# Designing a nanobody against a CopY family regulator

The target was a bacterial CopY family transcriptional regulator.

Target sequence: MSSKYLSKREQQIMEVVYRLGEVTALQVTEALPGNATNSTVRTLLRILEEKGQLTHKTVDGKFVYQAAHAPDREGKSALGKVVDTFFKGSVSQTVAALLDDQDQLNPDEIAELERLIAKAKQEGR

Starting nanobody, numbered sequentially: QVQLQESGGGLVQAGGSLRLSCAASGSFSSSDDMGWYRQAPGKQRELVAVINDEDAAYADSVKGRFTISRDNAKNTVYLQMDSLRPEDTAVYYCNAVDWDDGVSEYWGQGTQVTVSS

A model of the two together, with the target as the first chain:
């Protein structure tokens, strides 16, 4: 049913949809880099829906698209590939790299990371 | 209001070719989307190909074998189907989407394509 991979342009569209949530074809067109046209975006949105990546509904006479799967599922798959490819499957090395970039984390995020680690220890992970 | 009339279906042996046509009547813009869907017995209707004034796109199952094209002067879309396989057997439906005055979607009555092994 769903494709194992997306073309480069299809992936760019999915990134826009994940960022914006619910989008029309025009909103996607305006958010894409380069010279993509609304007509091209419309064909790709229909293909992405056929691939099981998007759904749509009609709001005020326009198609509004959204991701068929939660962003965290797709994010988990991508993150797993990064961990495996660049950090030899090591979660601790991956976390260490993220913590070295302190501009990426605020205090609320650090507190949530501590909570998640404590929860994992309690569950025996 | 748009009416769609398909033609070109039939029986063909595996490896053969067919060309489907869909003529649209009424007010029809070159910016409107046209496409082909298919539905095999007991299955959900699935997209085969879609085209508009700037681009065309295909389902993975038909890439390299099927070609969609459009003649805007005749308001007609074509589906050239080459290297046909028994799994291409289905009713093929023409589809049009008019985006300009709110979304209106139109369907043809369908044409049967049967590919024998």
């Amino acid at each position: 049913m769903s494709s194992k991979y997306l073309s480069k342009r299809e992936q760019q569209i999915m990134e826009v949809v994940y960022r914006l949530g619910e989008v029309t074809a025009l909103q996607v067109t305006e958010a894409l880099p380069g010279n993509a046209t609304n007509s091209t975006v419309r064909t790709l949105l229909r293909i992405l829906e056929e691939k099981g990546q998007l759904t749509h509904k009609t709001v005020d006479g326009k198609f509004v698209y959204q991701a068929a799967h939660a962003p965290d599922r797709e994010g988990k798959s991508a993150l797993g590939k990064v961990v495996d490819t660049f950090f030899k499957g090591s979660v601790s090395q991956t976390v260490a790299a993220l913590l070295d970039d302190q501009d990426q984390l605020n205090p609320d995020e650090i507190a949530e990371l501590e909570r998640l680690i404590a929860k994992a220890k309690q569950e025996g992970r | 209001q748009v009416q769609l009339q398909e033609s070109g279906g039939g029986l063909v042996q595996a490896g053969g070719s067919l060309r489907l046509s869909c003529a649209a009547s009424g007010s029809f813009s070159s910016s409107d989307d046209m496409g082909w869907y298919r539905q095999a017995p007991g299955k959900q209707r699935e997209l085969v190909a879609v085209i508009n004034d700037e681009d065309a796109a295909y389902a993975d199952s038909v890439k390299g074998r099927f070609t969609i094209s459009r003649d805007n002067a005749k308001n007609t879309v074509y589906l050239q189907m080459d290297s046909l396989r028994p799994e291409d057997t289905a009713v093929y439906y023409c589809n049009a989407v008019d985006w300009d005055d709110g979304v209106s979607e139109y369907w043809g009555q369908g044409t049967q394509v049967t590919v024998s092994s």

All structures and binding outcomes described here were computed, and none was measured.

## CDR2 and CDR3 at the target surface

In trial 1, with V50D+Y58L, predicted binding came out weaker than for the starting design. Binder V50 had rested against target T43 and R46, while binder Y58 only grazed target I47. The variant could not be placed reliably. Burying a charge at position 50 may have been costly, but the two mutations were not separated.

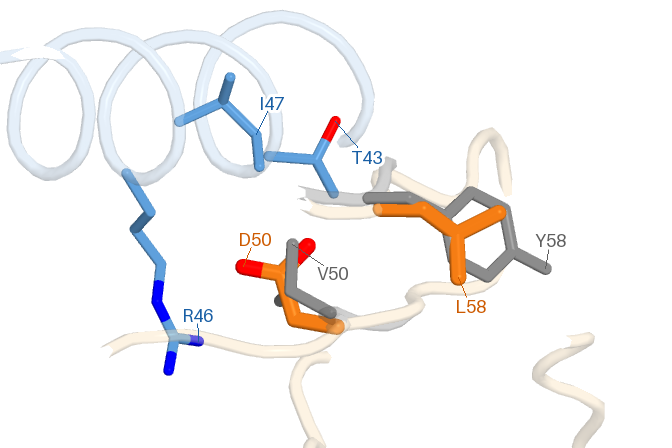
V50D+Y58L is overlaid on the earlier pose, with old side chains gray, new ones orange, and target T43, R46 and I47 blue. Each close-up shows one of several predicted models, with close polar atoms joined by dashes; only those that persist from model to model count as bonds in the text.

In trial 2, the V50E+G102A mutations compromised predicted affinity. An acid again replaced the valine, while alanine replaced a glycine that had skimmed target G61. No dependable pose emerged, suggesting that nearness to target R46 was not enough to make position 50 suit a carboxylate.

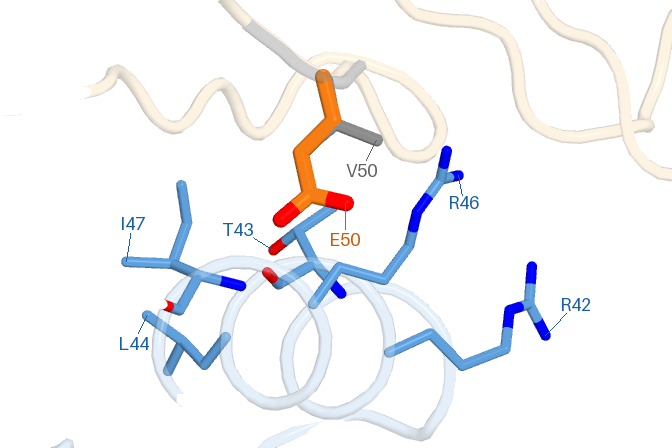
V50E is overlaid on the earlier pose near target T43, R46 and I47.

In trial 3, the modelled interaction of the D98N+G102E variant gained strength over the starting design, making it the current lead. Binder E102 now lay against target G61, whereas position 98 had no lasting contact before or after. The added contact may have helped, though either mutation could have been responsible.

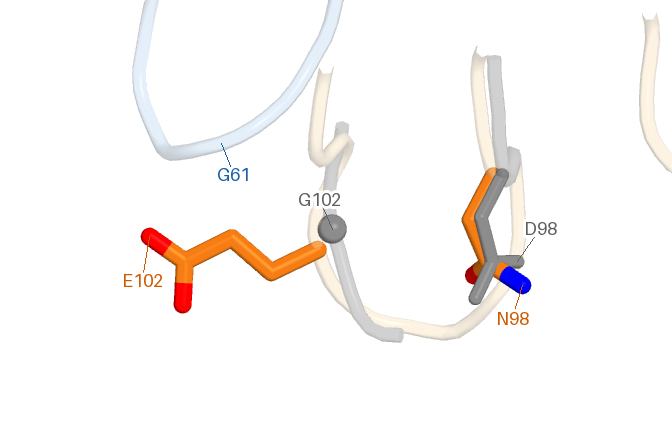
D98N+G102E is shown with target G61.

## Target R42 and the surrounding loops

In trial 4, the binder bearing D33S+Y58W was predicted to stick far worse than the current lead. Binder D33, in CDR1, had leaned on target R42 and formed a salt bridge with it, which neutral serine cannot do. That loss was a plausible cause, but the pose was uncertain and the tryptophan may have contributed.

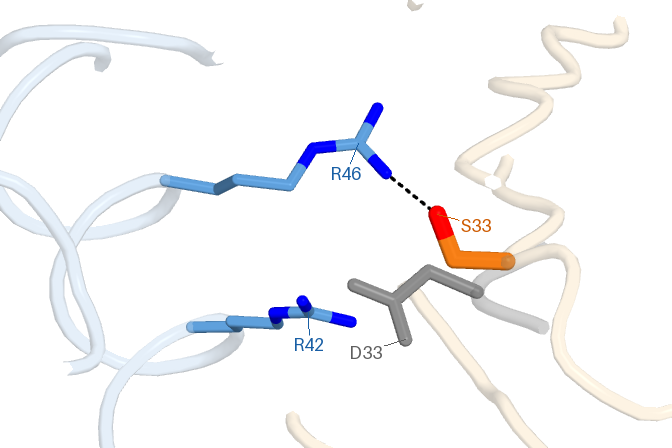
D33S is shown with target R42 and R46.

In trial 5, as far as predicted binding went, D33R+E102D was highly detrimental. It put a positive charge where the binder had paired with target R42, and shortened the side chain beside target G61. Repulsion between the arginines seemed likely, although there was no reliable pose to inspect.

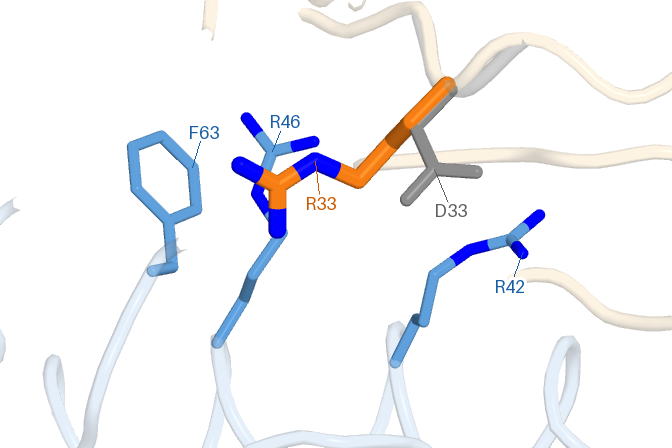
D33R is overlaid on the earlier pose near target R42, R46 and F63.

With D101Y, in trial 6, computed binding came out about equal to the current lead, which was retained. The aspartate had brushed target G61, and the tyrosine merely brushed G61 and K62. This peripheral position apparently offered a ring little to cover.

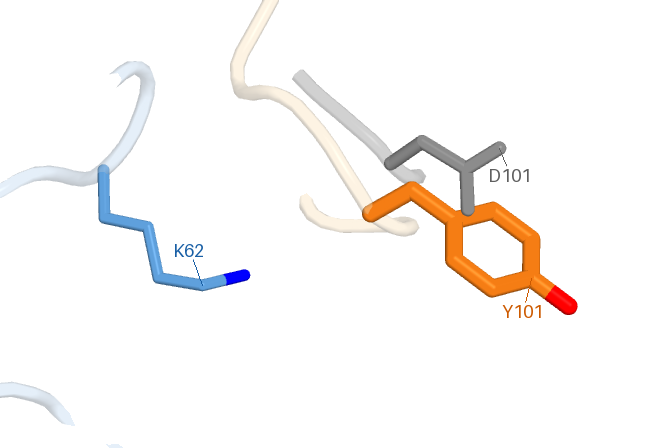
D101Y is shown with target K62.

In trial 7, the E54A mutation spared predicted affinity but was not adopted. Binder E54 had contacted target T37 and S39, hydrogen bonding to T37, while alanine scarcely reached S39 and T40. A hydrogen bond from binder D55 to target T43 also disappeared. Such bonds may add little when water can replace them.

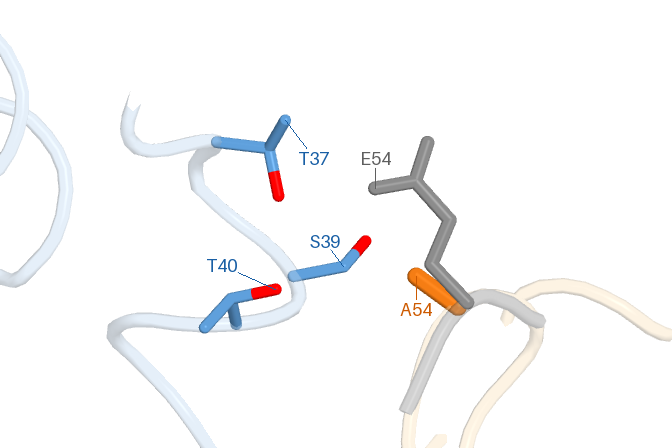
E54A is shown with target T37, S39 and T40.

In trial 8, the modelled interaction of the D33Y variant lost much of its strength against the current lead, and no trustworthy pose remained. This single mutation isolated position 33. Serine, arginine and tyrosine all lack the negative charge that paired with target R42, so losing the salt bridge offered a common explanation.

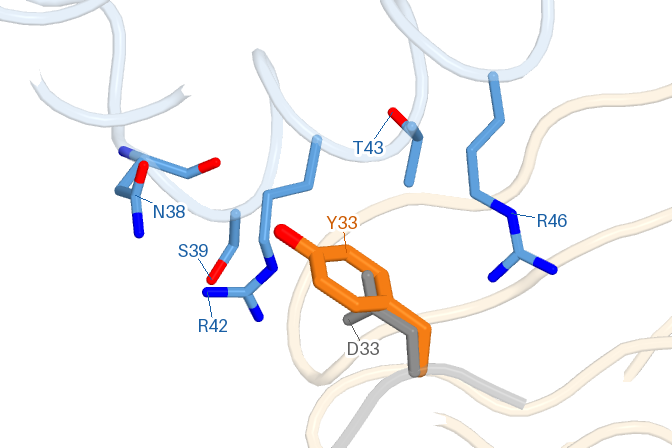
D33Y is overlaid on the earlier pose near target S39, R42 and R46.

## The helix from S39 to I47 and the neighboring strand

In trial 9, the binder bearing N52A was predicted to stick far better and became the current lead. Binder N52 had hydrogen bonded to the backbone of target S39; alanine gave up that bond but stayed against S39. Binder D55 gained hydrogen bonds to target T37 and S39, binder D53 traded its S39 hydrogen bond for packing, and binder E54 lost its T37 bond and S39 contact. The smaller side chain probably let CDR2 settle more favorably against the helix.

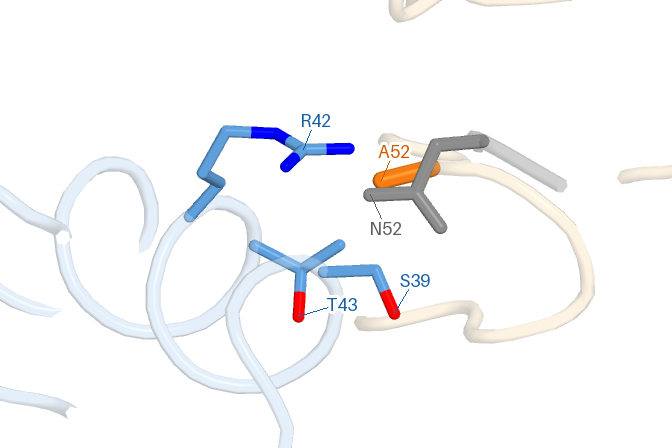
N52A is shown with target S39, R42 and T43.

In trial 10, A57S+Y58K was detrimental to predicted binding. Serine kept the alanine's contacts with target T43 and I47 and added a hydrogen bond to T43, while position 58 still hardly met I47. Binder W99 even gained contact with target L45. These contacts did not explain the decline.

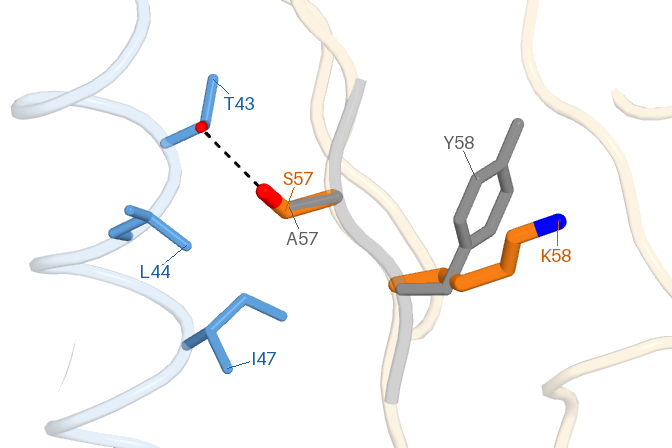
A57S+Y58K is shown with target T43, L44 and I47.

With W99Q, in trial 11, predicted binding came out weaker than for the current lead. The CDR3 tryptophan had spread across target A25, R42, R46, F63 and Y65, whereas glutamine only grazed R42 and F63. A broad indole ring can cover both aromatic residues and arginine side chains, which probably suited this patch.

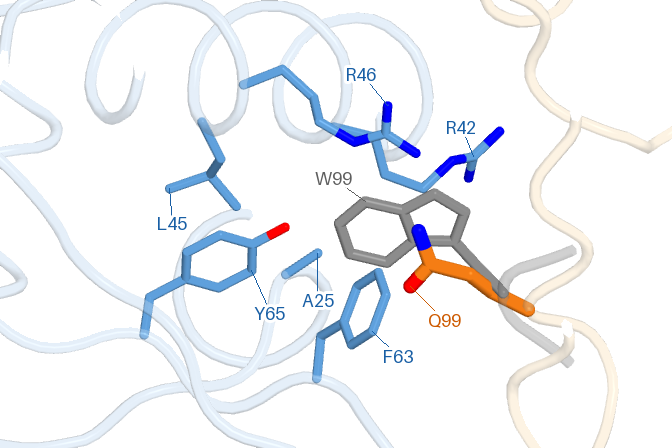
W99Q is shown with target A25, R42, R46, F63 and Y65.

In trial 12, the D55S mutation spared predicted affinity, and the current lead kept D55. The aspartate had hydrogen bonded to target T37, S39 and T40, including the T40 backbone. Serine stayed against S39 and T40 and bonded to T40 and T43, so one polar network apparently substituted for another.

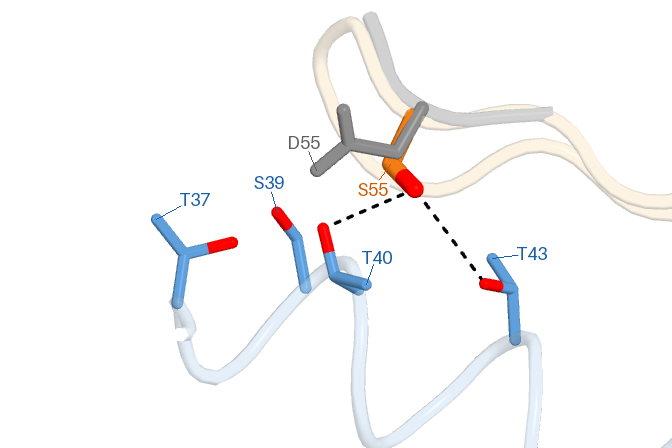
D55S is shown with target T37, S39, T40 and T43.

## Neighbors of binder D33 and V50

In trial 13, the modelled interaction of the D32F variant gained strength, and it became the current lead. Neither side chain touched the target consistently, but binder W99 gained contact with target L45. The benefit may have been indirect, perhaps through a change in how the binder's loops sat.

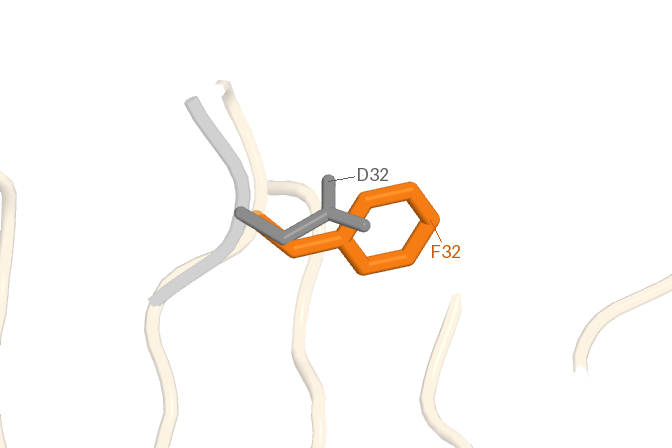
D32F is shown with no target residue close enough to draw.

In trial 14, the binder bearing I51S was predicted to stick worse than the current lead. A faint contact with target T43 vanished, and binder W99 lost its packing against target L45 and R46, although binder D53 gained a salt bridge to target R42. Isoleucine may have supported the binder's own structure and so positioned other residues.

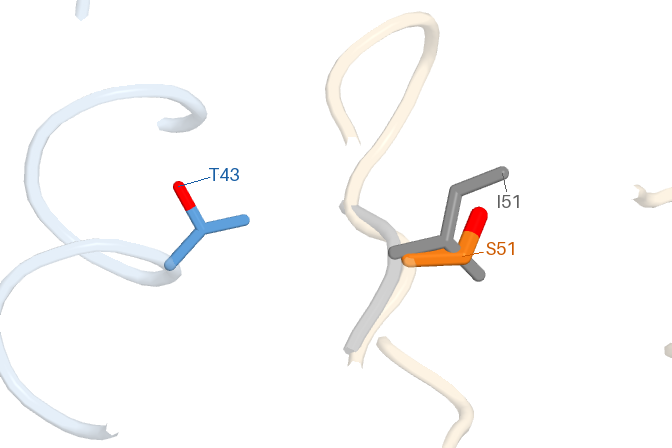
I51S is shown with target T43.

## CDR2 and CDR3 around target R46

In trial 15, as far as predicted binding went, V50D+V97Y was highly detrimental. Binder V50 had sat against target T43 and R46, and binder V97 against target F63. Charge at one site and bulk at the other could each have disrupted packing, but no reliable pose showed how.

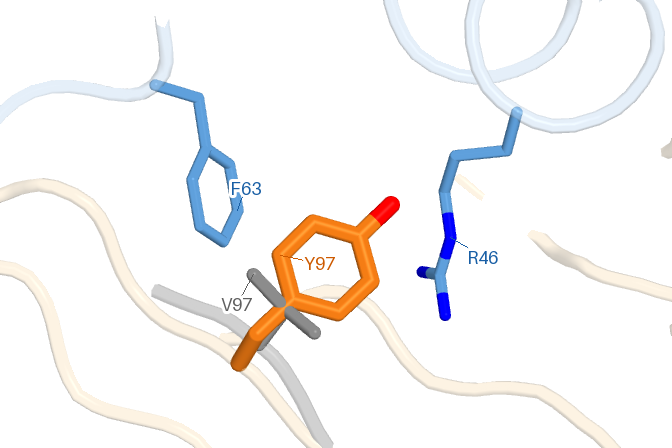
V97Y is overlaid on the earlier pose near target R46 and F63.

With V50Y+W99Y, in trial 16, computed binding came out weaker than for the current lead. Both tyrosines hydrogen bonded to target R46, but Y50 lost the contact with target T43, and Y99 covered only R42 and F63 of the tryptophan's patch. Binder D53 gained a salt bridge to target R42, while binder N95 lost its hydrogen bond to target R46 and binder D60 its salt bridge to target K51. The new bonds apparently did not repay the losses.

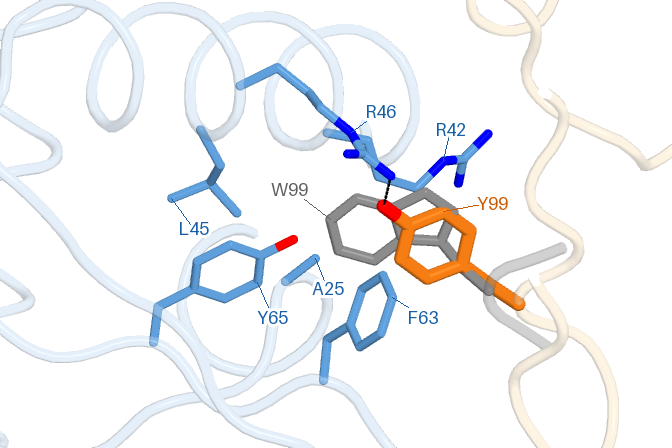
W99Y is shown with target A25, R42, L45, R46, F63 and Y65.

In trial 17, the A52H+D55H mutations severely compromised predicted affinity, and the pose shifted. Both positions left target S39: H52 met target R9, L44 and I47, while H55 met I47 and hydrogen bonded to E50. Binder D33, D53 and A57 lost their packing against target R42, S39 and T43, respectively. The two rings together were probably too bulky for the original fit.

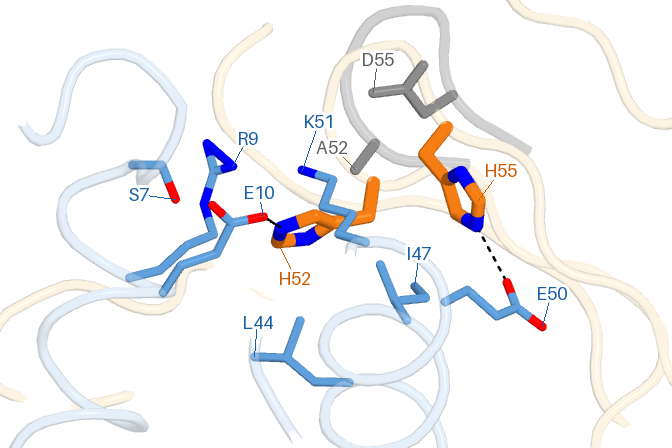
A52H+D55H is shown near target R9, L44, I47 and E50, with the old binder overlaid on the new pose.

In trial 18, the modelled interaction of the V50Y variant lost strength against the current lead. Tyrosine still lay against target T43 and R46, and binder D53 and E105 gained salt bridges to target R42 and R46, respectively. However, the bonds from binder D55, D60 and N95 to target T37, K51 and R46, in that order, were lost. Together with the acidic variants, this suggested that position 50 suited a compact, nonpolar residue.

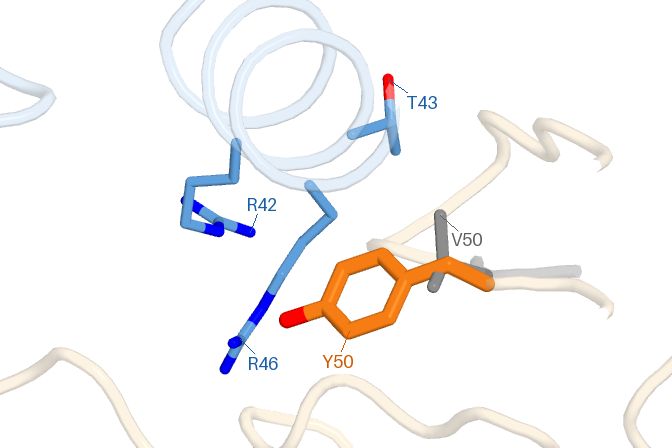
V50Y is shown with target R42, T43 and R46.

## The whole interface

The best design came from trial 13 and carried D32F+N52A+D98N+G102E. It was predicted to bind far better than the starting nanobody, with a confidently modelled interface.

Final sequence: QVQLQESGGGLVQAGGSLRLSCAASGSFSSSFDMGWYRQAPGKQRELVAVIADEDAAYADSVKGRFTISRDNAKNTVYLQMDSLRPEDTAVYYCNAVNWDDEVSEYWGQGTQVTVSS

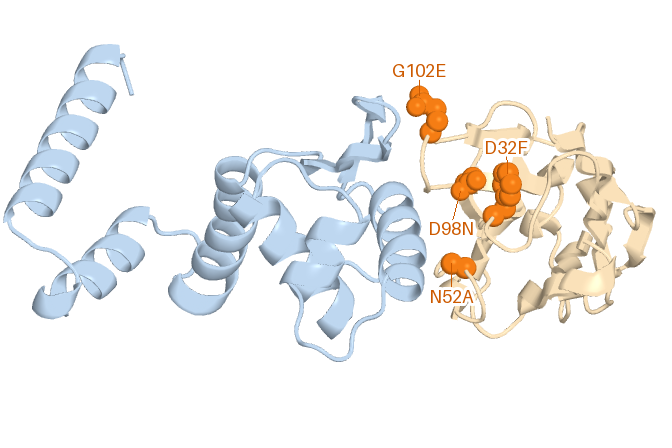
The final complex is shown with the target pale blue, the binder pale orange and the mutated side chains as orange spheres.

The predictions favored a binder built around target R42 and R46: aspartate at binder position 33 to pair with R42, compact valine at 50 against T43 and R46, and tryptophan at 99 reaching from this helix to F63 and Y65. In support, binder Y37 and N95 hydrogen bonded to R46, binder L47 and A57 lay along the helix, and binder V97 and V103 covered F63.

They also favored small alanine at binder position 52, a short hydrogen-bonding residue at 55, and hydrophobic residues at 32 and 51, which seemed to act indirectly. N98 and E102 were supported only as a pair, while positions 54 and 101 tolerated the mutations tried. The changes to avoid, by these predictions, were removing the acid at 33, placing an acid or a large ring at 50, shrinking 99, and crowding 52 and 55 together, even where new hydrogen bonds or salt bridges appeared.